Engineer: A tyrosine flanked by basic side chains marks this site on the bacterial ferric uptake regulation protein.

The target: MKEKNLPGYTRRNVMQKRGILTNYLSKHGLKMTGQRETVLNEFLRREGHSTAEELTAAVKKKDKTIGQATVYRFLKILVRSGIGQEVRLGDGVVRYEYTMGLDHHDHLICERCGKTVEILDESIEKLQEKLAEEHGFVVTRHVMNIFGICEKCRTG

The starting minibinder: SVVEDWRETLRLLERFVETEDPRYLREAARIFQRALAESENDNFSPEEERELSYYLDRLFALSRWYFRRHPDNRALREFIYEIFR

Analyst: That is the target's Tyr72, met by the binder's Phe32, Leu56 and Phe60. All structures and binding effects here are model predictions, so experiments might disagree.

Engineer: Suppose R64L enters the binder's third helix. What happens to binding?

Analyst: It would probably weaken sharply. Arg64 forms a salt bridge with the target's Glu53 and rests against its Val93. Leucine cannot pair charges, which may explain why no reliable pose emerges.

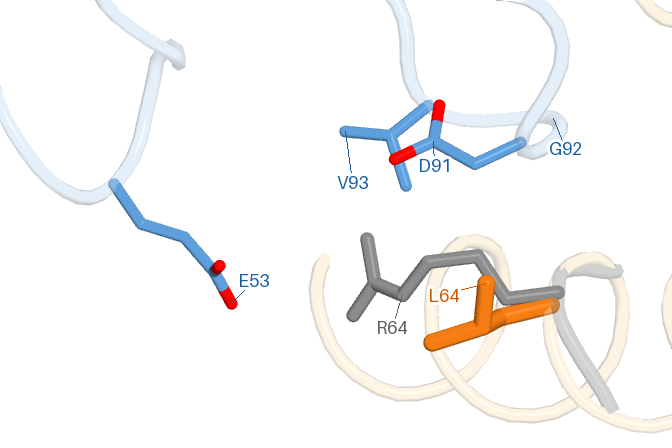
R64L overlaid on the parent's pose near target Glu53 and Val93, with the old side chain gray, the new orange and target residues blue. Throughout, dashed lines are the polar contacts of just the one model drawn; the description keeps to bonds found in a majority of the models.

Engineer: Categorise E82S with R85K, in the binder's tail.

Analyst: Affinity-neutral in prediction, so the parent stays. Glu82 only grazes target Lys76, and serine makes no lasting contact. Lysine keeps Arg85's charge and backbone hydrogen bond to Lys76, adding one to target Glu86, while some packing elsewhere disappears.

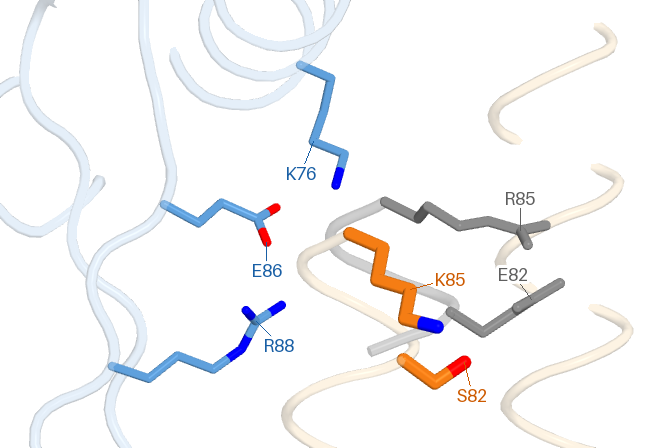
R85K and E82S beside target Lys76, Glu86 and Arg88.

Engineer: Could R85F alone weaken the interaction?

Analyst: Unlikely; it should strengthen it, making this the parent. The backbone bond to target Lys76 gives way to a ring against target Val94, plausibly covering nonpolar surface.

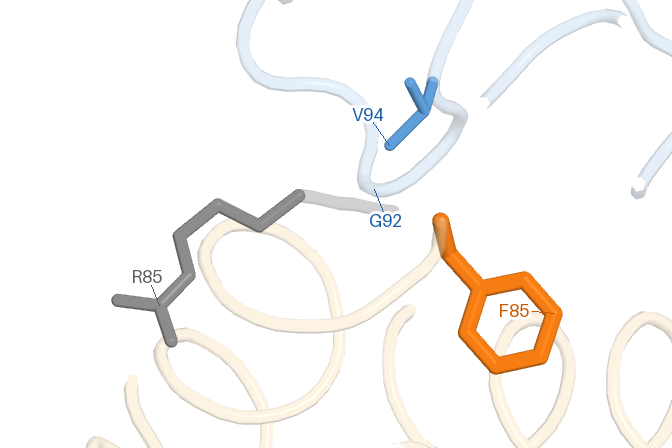
R85F near target Gly92 and Val94, with the old binder overlaid on the new pose.

Engineer: Suppose we add I83E and F84T.

Analyst: Binding would likely improve, and both carry forward. Ile83 hardly reaches the target, and glutamate finds no stable partner here. Threonine loses Phe84's packing on target Tyr72 but keeps its backbone bond, while binder Tyr81 gains target Val94. These contacts don't clearly explain the gain.

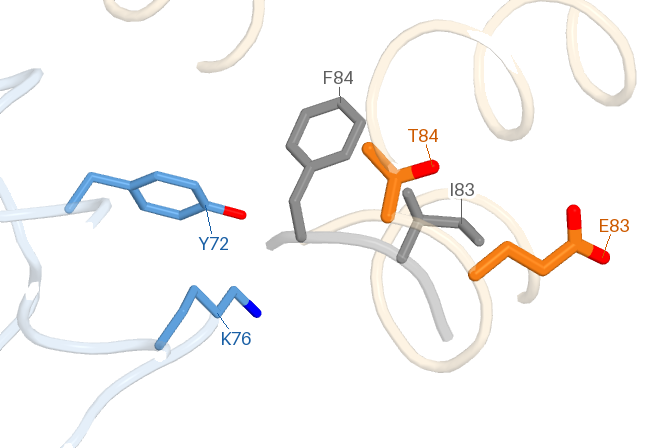
F84T and I83E beside target Tyr72 and Lys76.

Engineer: How would you classify S39A with I80R?

Analyst: Affinity-reducing, by prediction. Alanine preserves Ser39's backbone bond to target Arg73, but arginine abandons Ile80's packing on target Gly92. The pose shifts, loosening the binder's Glu40 and Asn41. Neither swap can be blamed alone.

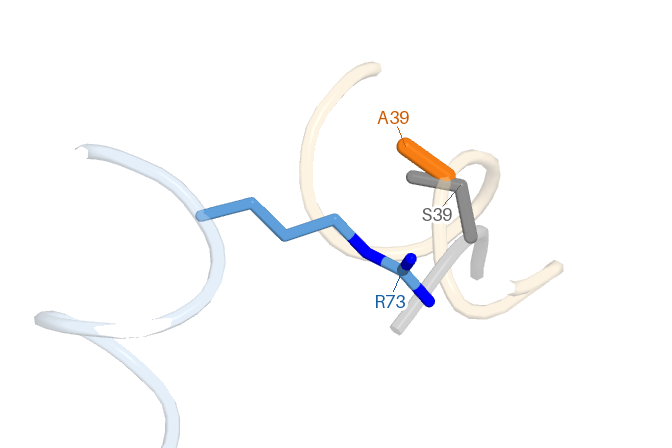
S39A beside target Arg73.

Engineer: Could E49L with F60I, both in helix three, hurt binding?

Analyst: Yes, a severe loss is predicted, with no dependable pose. Glu49 hydrogen-bonds to the target's Ala69 and Thr70 backbone, where a helix begins and typically welcomes negative charge. Phe60 lies against target Glu53, Gln68 and Tyr72. The swaps remove both the carboxylate and the ring.

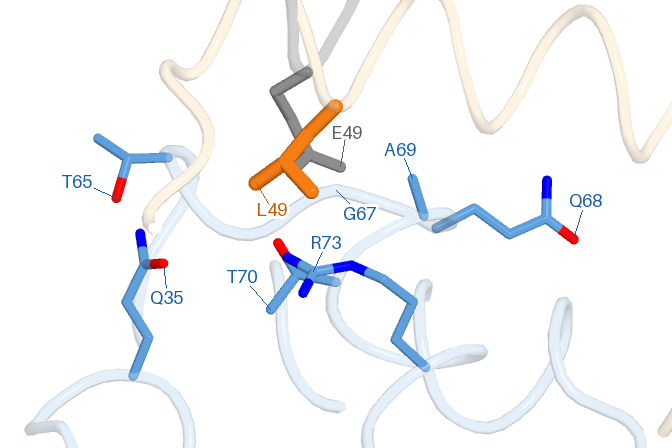
E49L overlaid on the parent's pose near target Gly67, Gln68, Ala69 and Thr70.

Engineer: What would N41D with R64N do?

Analyst: Probably weaken binding. Asn41, in the loop after helix two, bonds to the target's Gly29 and Lys31 backbone. Aspartate lacks its side-chain hydrogen-bond donor and only brushes that loop. Meanwhile, Asn64 loses arginine's bridge to target Glu53.

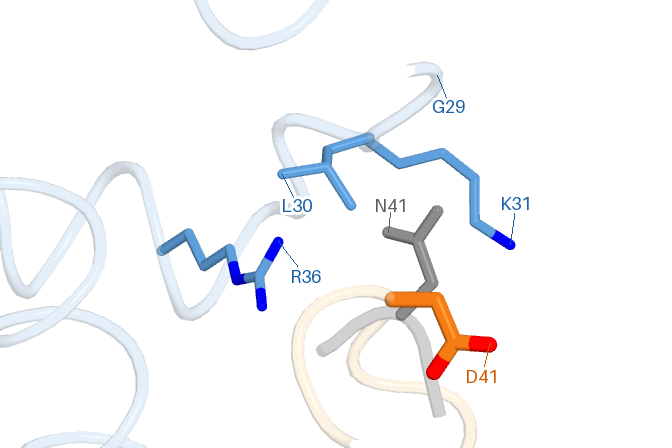
N41D beside target Gly29, Leu30, Lys31 and Arg36.

Engineer: Categorise R64N paired with F67H.

Analyst: Strongly affinity-reducing, as modelled. The Glu53 bridge goes again. Phe67 covers the target's Gly90, Asp91 and Gly92, whereas the smaller, more polar histidine just skims Asp91. Binder Ile80 and Tyr81 lose contacts too, suggesting this whole edge loosens.

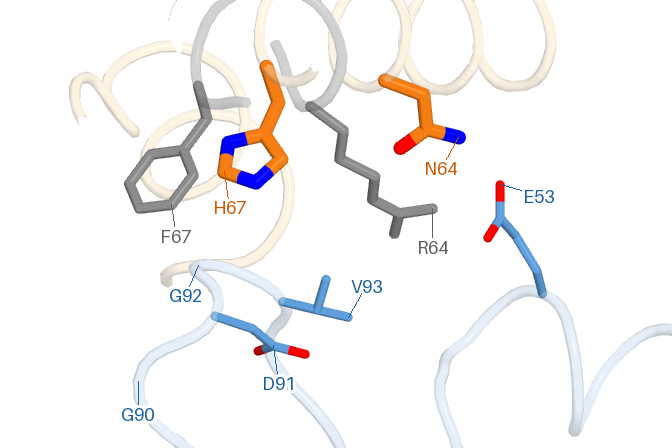
F67H and R64N near target Glu53 and the Gly90 to Val93 loop.

Engineer: Might E40L with S53K weaken the interaction?

Analyst: Yes, greatly, according to the prediction. Leucine trades Glu40's bridge to target Arg80 for packing around target Ile77. Lysine, in helix three, loses Ser53's bonds to the target's Gln68 and Ala69 backbone, merely leaning on Ala69. The pose shifts, perhaps because lysine needs more room.

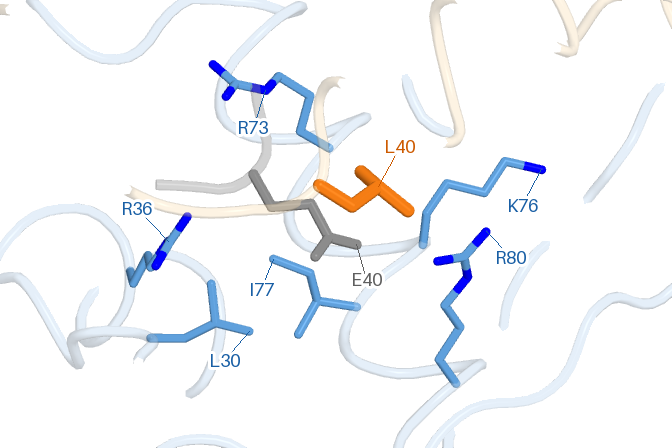
E40L near target Arg73, Lys76, Ile77 and Arg80.

Engineer: Suppose E49L comes with F60V.

Analyst: Binding would likely fall steeply, with no trustworthy pose. Leucine cannot reproduce Glu49's bonds to target Ala69 and Thr70, and valine offers Tyr72 far less surface than Phe60.

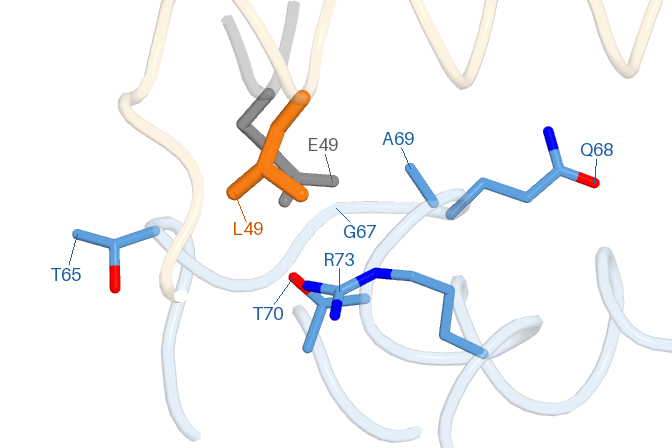
E49L overlaid on the parent's pose near target Ala69, Thr70 and Arg73.

Engineer: Where do you place E40A with F85R?

Analyst: Affinity-enhancing in prediction, and this variant becomes the parent. Alanine gives up the bridge to target Arg80 but keeps the backbone bond to target Arg36. The restored Arg85 drops Phe85's backbone bonds, now to target Lys76 and Tyr96. Binder Trp6 and Leu52 gain packing on target Ala69, and binder Glu49 bonds to Gln68's backbone. Better seating may explain it, though neither swap is isolated.

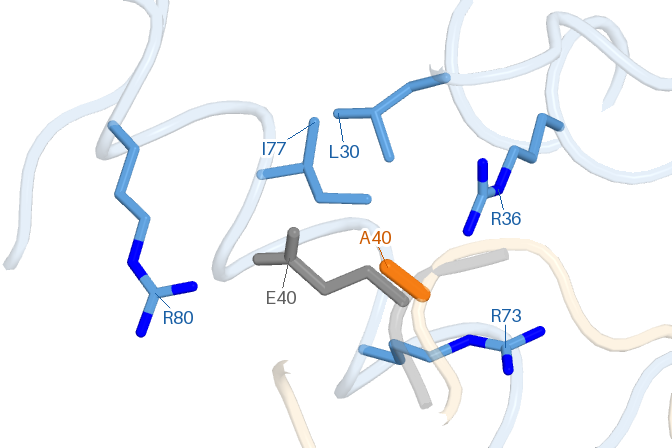
E40A near target Arg36, Arg73 and Arg80.

Engineer: Could N41G with T84Y cost affinity?

Analyst: Yes, it likely does. Glycine forfeits Asn41's bonds to the target's Gly29 and Lys31 backbone and its packing on Leu30. Neither residue at binder position 84 holds the target, so I suspect the lost asparagine.

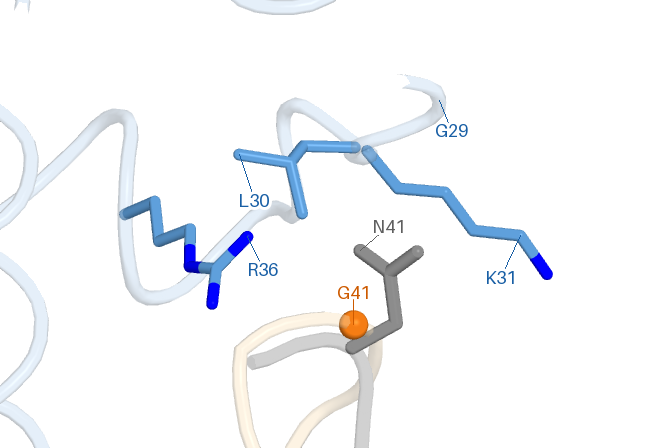
N41G beside target Gly29, Leu30 and Lys31.

Engineer: Suppose L36V and N41W go in together.

Analyst: Expect much weaker binding, with no credible pose. Leu36, in helix two, nestles against target Tyr72 and Arg73, which shorter valine may not reach. Tryptophan is probably ill-shaped for Asn41's bonds to the target backbone.

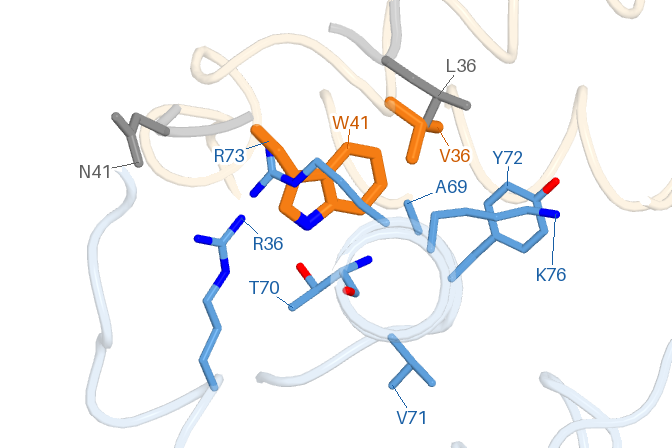
N41W and L36V overlaid on the parent's pose near target Arg36, Tyr72 and Arg73.

Engineer: Categorise E83A.

Analyst: Markedly affinity-reducing, as computed. In this parent, Glu83 bridges to target Arg88, whereas alanine only grazes target Tyr72 and Lys76. Binder Glu82 also loses its bridge to Lys76, so the tail's charge pairing seems valuable.

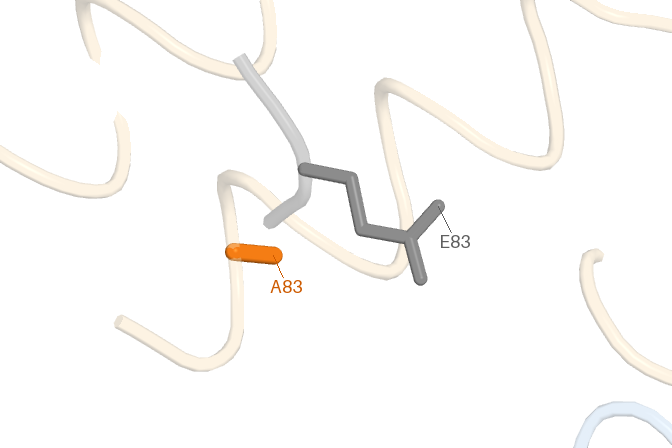
E83A, with the old binder overlaid on the new pose and no target residue close enough to draw.

Engineer: Could E49N with F60K weaken the interaction?

Analyst: Yes, probably drastically, and no pose is convincing. Asparagine is shorter than Glu49 and uncharged, presumably a poorer partner for the target's Gln68 to Thr70 backbone. Lysine also removes Phe60's ring from target Tyr72.

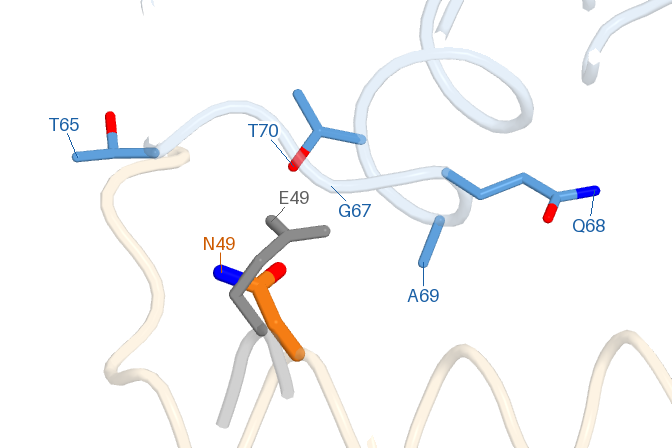
E49N near target Gly67, Gln68, Ala69 and Thr70.

Engineer: What if helix three takes L52Q?

Analyst: Binding would probably weaken greatly. Leu52 packs against target Ala69, while glutamine bonds to target Arg73 instead. Binder Trp6 leaves Ala69, and binder Asn41 loses its bonds to the target backbone. One new hydrogen bond apparently cannot replace that nonpolar fit.

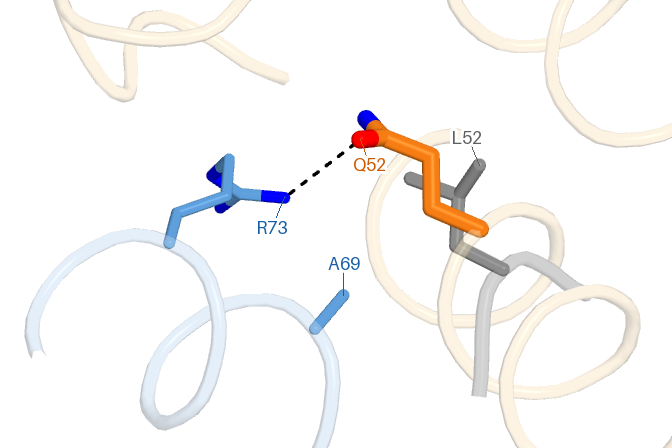
L52Q beside target Ala69 and Arg73.

Engineer: Which design comes out best?

Analyst: The one carrying E40A, I83E and F84T, with Arg85 restored. It is predicted to bind far better than the start, through a confidently modelled interface.

Its sequence: SVVEDWRETLRLLERFVETEDPRYLREAARIFQRALAESANDNFSPEEERELSYYLDRLFALSRWYFRRHPDNRALREFIYEETR

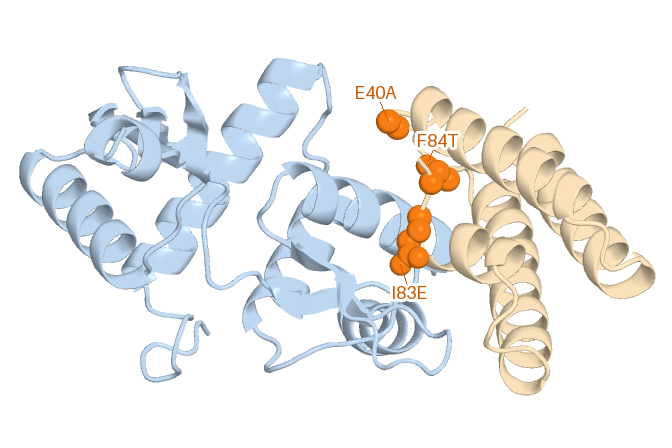
The final complex, with the target pale blue, the binder pale orange and side chains differing from the start as orange spheres.

Engineer: What does this target want from a binder?

Analyst: The predictions favor a nonpolar centre: binder Phe32, Leu36, Leu56 and Phe60 around target Tyr72, and binder Trp6, Phe44 and Leu52 on target Ala69. Around it, they favor hydrogen bonds from binder Asn41, Glu49 and Ser53 to the target backbone, and binder Phe67 over the glycine-rich loop. Long charged side chains suit the edges, with binder Arg64 meeting target Glu53 and binder Glu83 meeting target Arg88.

Binder position 40 can be small, and 85 is tolerant. Avoid removing the charge at 64 or 83, or putting glutamine at 52. Replacing Asn41, Glu49, Ser53, Phe60 or Phe67 also looks risky, though each changes only alongside another swap.